Design review of a minibinder against fungal Cu-Zn superoxide dismutase

The target was a Cu-Zn superoxide dismutase from the Dikarya fungi, an enzyme that converts superoxide into oxygen and hydrogen peroxide. All structures and binding effects described here were predicted by computation, and none was measured in a laboratory.

Target sequence: MVKAVTVLRGDAKVSGTVIFEQASEGAPTTITYDITGNDANAKRGFHIHTFGDNTNGCTSAGPHFNPFGKTHGAPSDEARHVGDLGNIETDAQGNAKGTITDSLVQLIGPNSVIGRTVVVHAGTDDLGKGDNEESLKTGNAGPRPACGVIGISS

Starting design: SSYLENLREANALFDQEDWREFYALAQRSYRRLFRRYLAAGLVRSQAEFDAFEAAYWREYDRMLARFIRRVRRRRRRRHR

Co-folded model of the target and the binder:
Amino acid sequence: MVKAVTVLRGDAKVSGTVIFEQASEGAPTTITYDITGNDANAKRGFHIHTFGDNTNGCTSAGPHFNPFGKTHGAPSDEARHVGDLGNIETDAQGNAKGTITDSLVQLIGPNSVIGRTVVVHAGTDDLGKGDNEESLKTGNAGPRPACGVIGISS
Amino acid sequence: SSYLENLREANALFDQEDWREFYALAQRSYRRLFRRYLAAGLVRSQAEFDAFEAAYWREYDRMLARFIRRVRRRRRRRHR
Repeated sequence: MVKAVTVLRGDAKVSGTVIFEQASEGAPTTITYDITGNDANAKRGFHIHTFGDNTNGCTSAGPHFNPFGKTHGAPSDEARHVGDLGNIETDAQGNAKGTITDSLVQLIGPNSVIGRTVVVHAGTDDLGKGDNEESLKTGNAGPRPACGVIGISS
Repeated sequence: SSYLENLREANALFDQEDWREFYALAQRSYRRLFRRYLAAGLVRSQAEFDAFEAAYWREYDRMLARFIRRVRRRRRRRHR
């Protein structure tokens, strides 16, 4: 069992925690998020980015983590980045709390996401279904108001 | 577009080791380009960051096309 955690912070009022748990190498990773301060009833892009480098806010974190050279997609798509976790959905109070189980995100092995960055975007991820080339790179999810480096948890 | 054509070709041609090698090259390129733009004060606004990312994706496409040719050359050598 490996556990990792990030605390999401930034220049906006969006903040929260994301907890990762993986039983063993190759097992699915359970991702539990509790994020506050977003607009009500919104969908926001939720991705793991390549670098655990927040020295220029969330922009220094780089592009989506994509070690297998895929285009951007939904978590359920065959063609997706490892970091492509879709959208979080906020309630009437601007809170998003939930759990994702994902087989591509790993904490153990050569493509571990520990030391990389979770970003919550200001816009909606079009899940690779937009009508421009940007859709296949970023999902047109827009600015990065909150992010955090994924660290080993106790 | 050449981006989608190159990705399609790469996905038909590259094994996992090829993608690992190319990904390492792409990461180094991103870091170098981002540091250059940052030092020049060209990533202060969202619009400037978007312009930087557009420049990176053009470079990515050029690197990918070059790397495809390299992998093809390796494949021919292995089959001789």

The 80-residue starting design laid three helices against a surface made largely of loops. At the start of the chain, binder Ser1 hydrogen-bonded to target Glu133, while binder Tyr3 and Leu4 rested on the short target helix bearing Glu133, Leu136 and Lys137. In helix 2, binder Trp19 and Tyr23 covered the target loop from Phe65 to Gly69. Binder Gln27, Tyr30 and Arg31 gathered around target Phe51, and binder Phe34 reached target Asn56, Thr59 and Ser60. In helix 3, binder Gln46 met target Pro143, binder Phe49 and Glu53 met target Arg144, and binder Trp57 lay against target Lys137.

A script chose the mutations, all of them in the binder. Each mutant was built on the running best, initially the starting design, and compared with it.

Mutant 1. Phe49→Leu scored below the running best. In helix 3, the phenylalanine had touched target Thr59 and Arg144, whereas leucine reached only Thr59. A flat aromatic ring can lie along an arginine side chain, and losing that contact probably caused the drop.

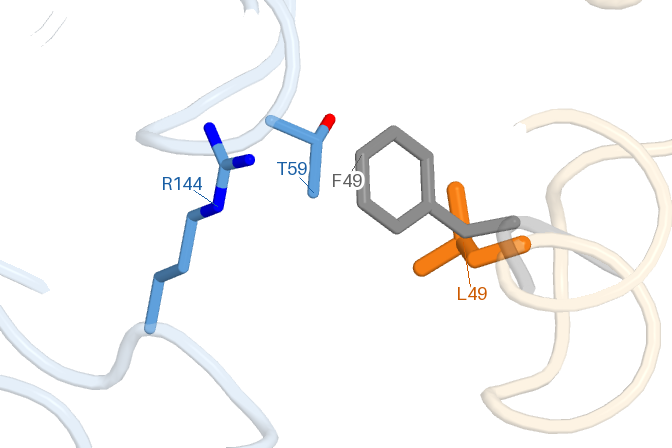
Phe49→Leu beside target Thr59 and Arg144, with the old side chain in gray, the new one in orange and target residues in blue. Throughout, dashed lines are the polar contacts of just the one model drawn; the text counts only contacts that most of the models share.

Mutant 2. Glu53→Phe fell far below the running best, and the complex could no longer be placed with confidence. The helix 3 glutamate had formed a salt bridge with target Arg144, despite lying near the like-charged target Glu134. A bulky, uncharged ring presumably suited this charged patch poorly.

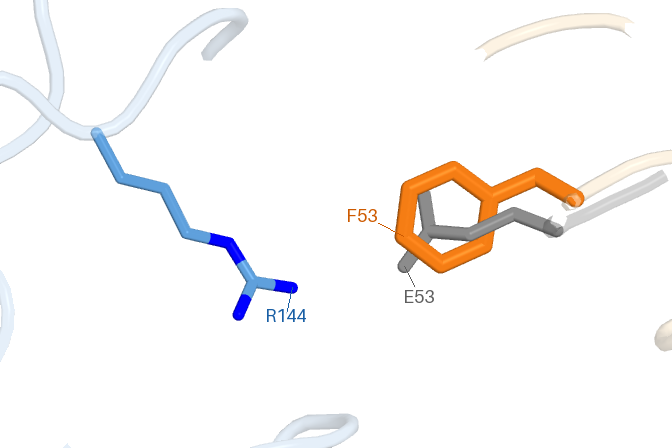
Glu53→Phe laid onto the earlier design's pose, near target Arg144.

Mutant 3. Trp57→Glu scored about level with the running best. Like the tryptophan, glutamate leaned on target Lys137 from helix 3. It added a salt bridge to that lysine but also brought negative charge near target Glu134, so attraction and repulsion may have cancelled.

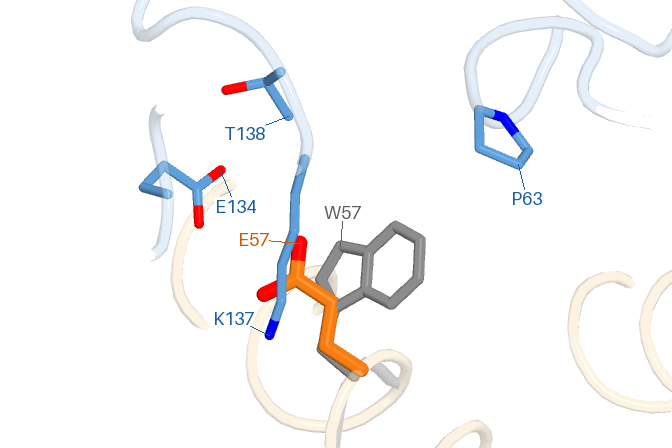
Trp57→Glu with target Pro63, Glu134, Lys137 and Thr138.

Mutant 4. Tyr3→Ala came in below the running best. The helix 1 tyrosine had rested against target Glu133 and Lys137, while alanine made no lasting contact. Binder Asp61 picked up a salt bridge to target Lys137, along with an unfavorable approach to target Glu133. That exchange apparently did not replace the ring's broad contact.

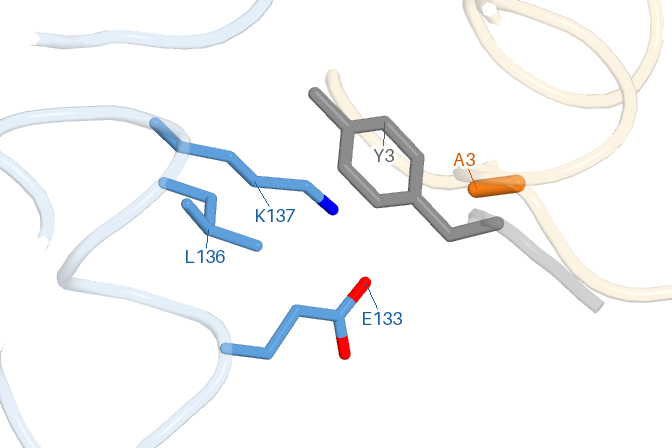
Tyr3→Ala with target Glu133, Leu136 and Lys137.

Mutant 5. Gln16→Pro scored below the running best. Neither residue at this helix 2 position held a steady contact with the target, so the contacts did not explain the loss. Proline restricts the backbone and may have disturbed the helix leading to binder Trp19.

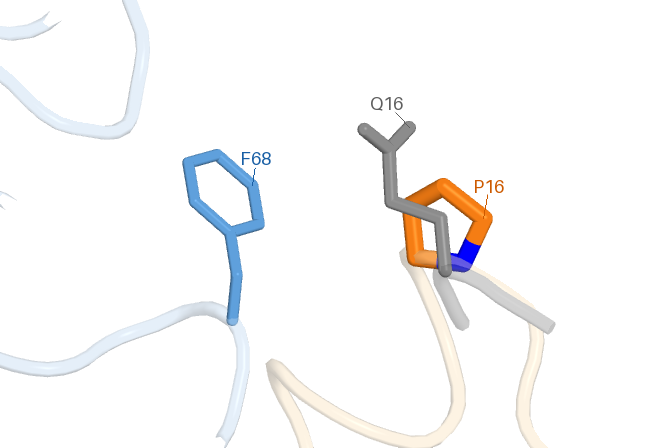
Gln16→Pro near target Phe68.

Mutant 6. Tyr23→Trp left the score essentially unchanged. The helix 2 tyrosine had hydrogen-bonded to target Thr50 and covered target Phe65, Asn66 and Pro67. Tryptophan touched all four without the hydrogen bond, suggesting that the bond was dispensable.

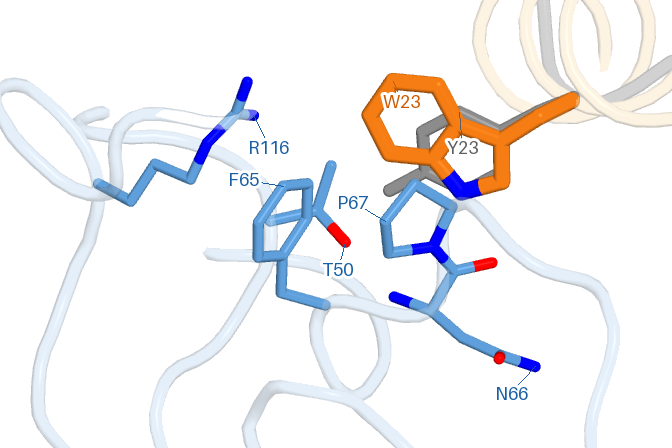
Tyr23→Trp with target Thr50, Phe65, Asn66, Pro67 and Arg116.

Mutant 7. Tyr23→Thr also scored roughly even with the running best. The short threonine gave up the tyrosine's hydrogen bond and nearly all its packing, only grazing target Pro67. A large ring here seemed to bring little net benefit, however well it appeared to fit.

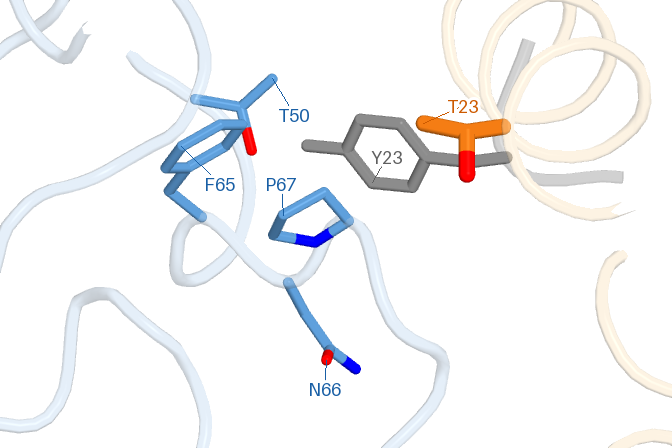
Tyr23→Thr with target Thr50, Phe65, Asn66 and Pro67.

Mutant 8. Glu53→Ile scored far below the running best. Isoleucine merely brushed target Arg144, where glutamate had made a salt bridge. Relief from the repulsion with target Glu134 did not rescue it. Two differently shaped hydrophobic residues had now fared badly here, pointing to a preference for polar or acidic chemistry.

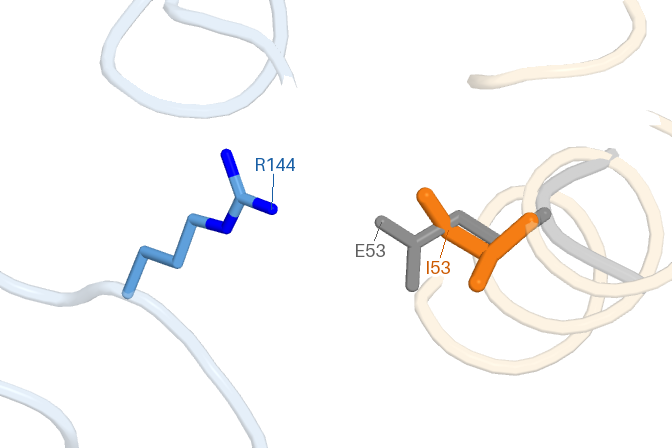
Glu53→Ile beside target Arg144.

Mutant 9. Tyr23→Trp + Tyr30→His + Val43→Ile + Glu53→Asp ended about level with the running best. Binder Trp23 behaved as it had alone. In helix 2, binder His30 kept target Phe51 and Pro63 but lost Gly62. In the following loop, binder Ile43 skimmed target Thr59 as well as Asn56. The shorter binder Asp53 lost the salt bridge to target Arg144 and stayed near target Glu134. An acid at position 53 may therefore have mattered more than the bridge itself, although the other mutations could have masked a cost.

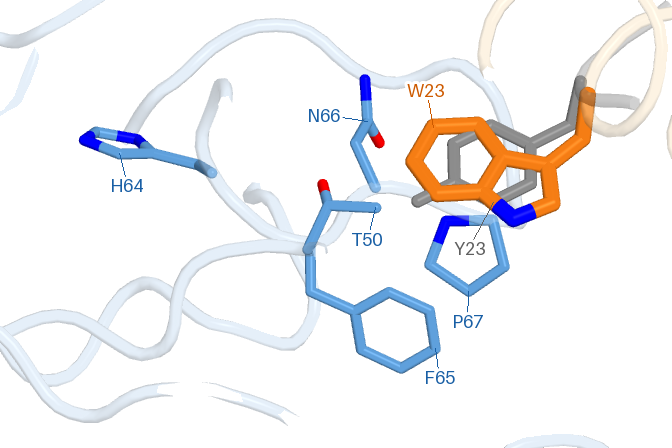
Tyr23→Trp with target Thr50, His64, Phe65, Asn66 and Pro67.

Mutant 10. Tyr23→Gln scored above the running best and replaced it. Glutamine kept the contact with target Pro67 and traded the hydrogen bond to target Thr50 for one to the backbone of target Asn66. Its flexible amide plausibly matched the loop's exposed backbone in a way that tyrosine, tryptophan and threonine had not.

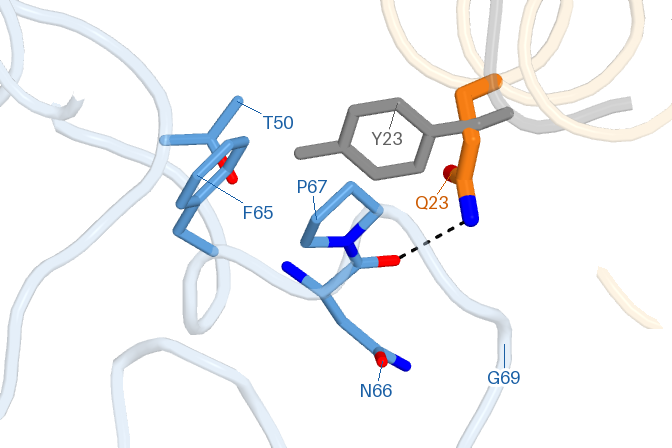
Tyr23→Gln with target Thr50, Phe65, Asn66, Pro67 and Gly69.

Mutant 11. Tyr30→Trp rose above the running best and was carried forward alongside Gln23. Tryptophan retained the tyrosine's contacts with target Phe51, Gly62 and Pro63 and extended to Ser60. Phenylalanine, glycine and proline offer good surfaces for an aromatic face, and the larger ring probably covered them more fully.

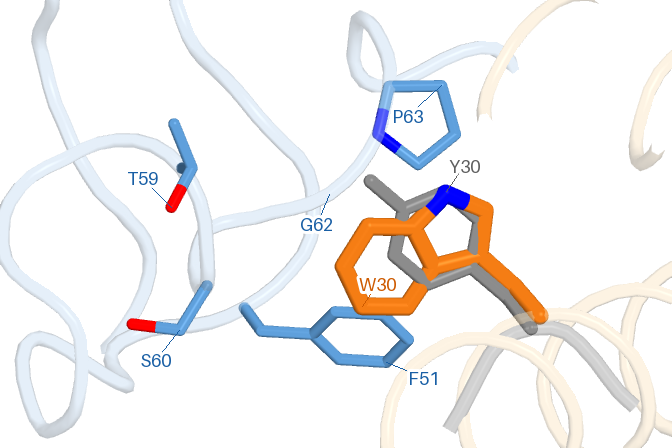
Tyr30→Trp with target Phe51, Thr59, Ser60, Gly62 and Pro63.

Mutant 12. Arg76→Gly made no appreciable difference to the score and was not kept. The position lay near the far end of helix 3, where neither residue engaged the target.

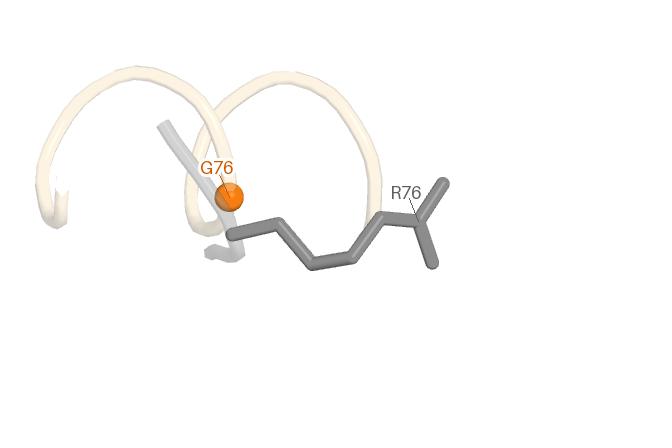
Arg76→Gly, with no target residue close enough to be drawn.

Mutant 13. Asn11→Ser + Trp30→His + Arg31→Leu + Gln46→Met scored below the running best. In helix 1, binder Ser11 lost the asparagine's hydrogen bond to the backbone of target Gly69. Binder His30 held target Phe51 and Pro63 but no longer covered Ser60 or Gly62. Binder Leu31 and Met46 preserved the contacts with target Phe51 and Pro143, respectively. The shorter side chains at 11 and 30 were the likeliest causes, but their effects could not be separated from the rest.

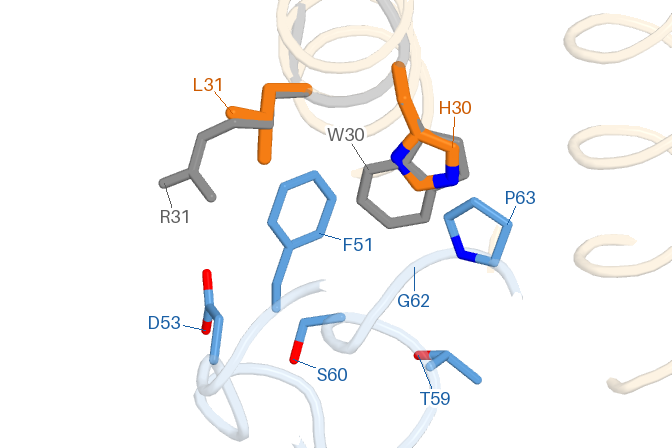
Trp30→His + Arg31→Leu with target Phe51, Asp53, Thr59, Ser60, Gly62 and Pro63.

Mutant 14. Phe49→Leu, now on the design carrying Gln23 and Trp30, again scored below the running best. Leucine once more kept target Thr59 and lost target Arg144. The same result in two backgrounds strengthened the case for a ring against that arginine.

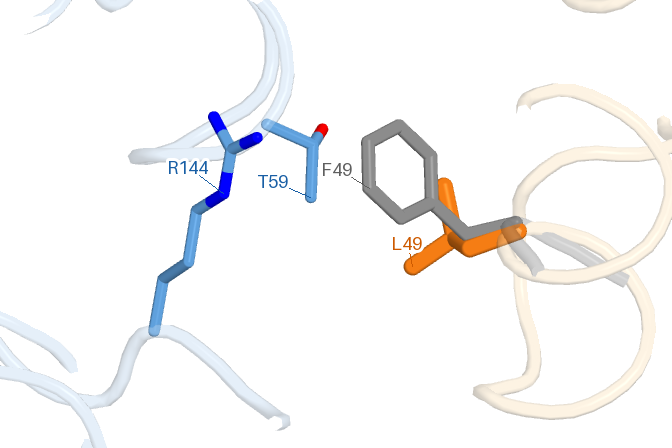
Phe49→Leu with target Thr59 and Arg144.

Mutant 15. Leu7→Val + Trp19→Met + Leu25→Ala + Trp57→Phe scored above the running best, and all four mutations were kept. In helix 1, binder Val7 touched target Lys70 and Thr71, where leucine had touched Gly69. Binder Met19 preserved the tryptophan's contacts with target Phe68 and Gly69, and position 25 in helix 2 stayed clear of the target. Binder Phe57 held target Lys137 but gave up a contact the tryptophan had by then made with target Pro63.

Elsewhere, binder Tyr3 gained target Leu136 and binder Asn11 gained target Lys70, while binder Gln23 lost its backbone hydrogen bond and binder Phe34 lost target Thr59. The smaller side chains may have let helix 1 settle more snugly, though no single mutation could be credited. The Gln23 hydrogen bond was apparently not essential in this arrangement.

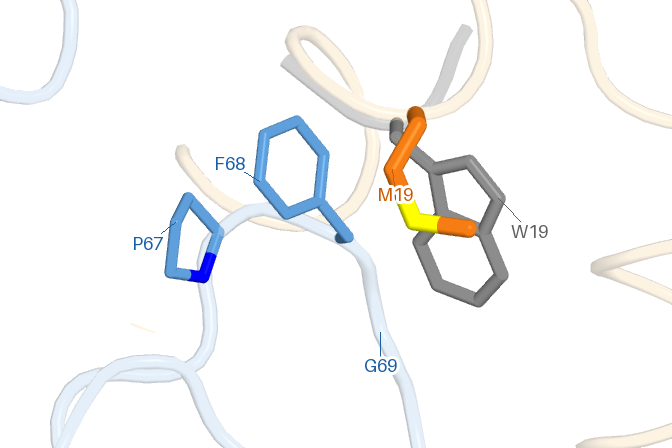
Trp19→Met with target Pro67, Phe68 and Gly69.

Mutant 16. Gln23→Met + Trp30→Val + Phe34→His + Phe57→Asp dropped far below the running best, leaving no reliable model of the complex. The original residues had touched, in order, target Pro67, the patch around Phe51 and Pro63, Asn56 and Ser60, and Lys137. Shrinking the central tryptophan to valine was a plausible cause, but with four contact positions altered at once the blame remained uncertain.

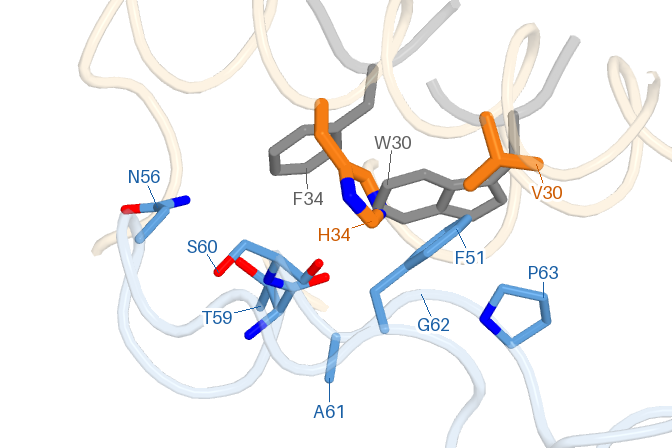
Trp30→Val + Phe34→His with target Phe51, Asn56, Thr59, Ser60, Ala61, Gly62 and Pro63.

Mutant 17. Phe34→Leu scored about the same as the running best and was not adopted. Leucine, in helix 2, kept target Ser60 but lost Asn56. Binder Trp30 also lost target Ser60, while binder Tyr56 gained target Pro63. These shifts may have balanced out, and a ring at position 34 appeared optional.

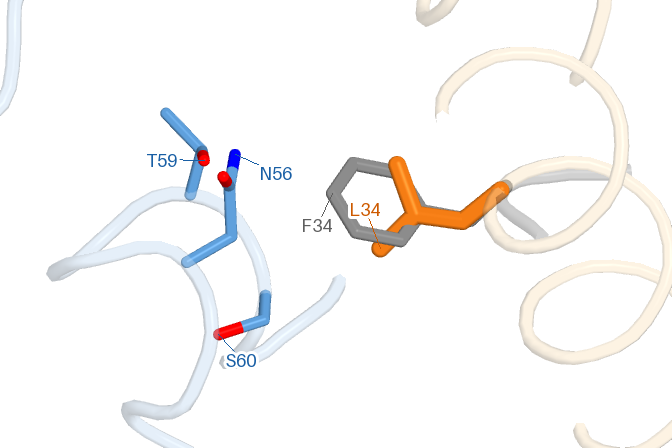
Phe34→Leu with target Asn56, Thr59 and Ser60.

The best design overall was mutant 15, carrying Leu7→Val + Trp19→Met + Tyr23→Gln + Leu25→Ala + Tyr30→Trp + Trp57→Phe. It scored far above the starting design, and its interface was predicted with confidence.

Final design: SSYLENVREANALFDQEDMREFQAAAQRSWRRLFRRYLAAGLVRSQAEFDAFEAAYFREYDRMLARFIRRVRRRRRRRHR

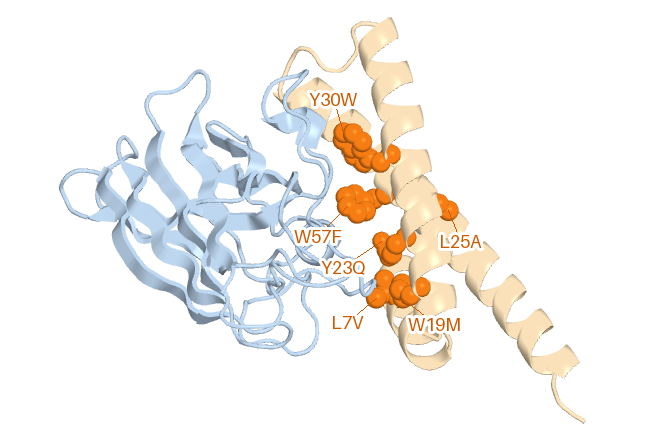
The whole final complex, with the target in pale blue, the binder in pale orange and the side chains that differ from the start as orange spheres.

The predictions favored three aromatic anchors on the binder: tryptophan at 30 over target Phe51, Gly62 and Pro63, phenylalanine at 49 against target Thr59 and Arg144, and tyrosine at 3 along target Glu133, Leu136 and Lys137. They also favored an acid at binder position 53, facing target Arg144. Beside target Pro67, glutamine at binder position 23 did better than a large ring. Binder Val7, Met19 and Phe57 were supported only as part of a group, and the evidence for binder Asn11 against the target backbone was likewise indirect. Binder positions 34 and 57 appeared more forgiving, accepting leucine and glutamate, respectively. Above all, the predictions argued against hydrophobic residues at binder position 53. They also disfavored trimming the rings at 3 or 49, proline at 16 and, less certainly, a small side chain at 30.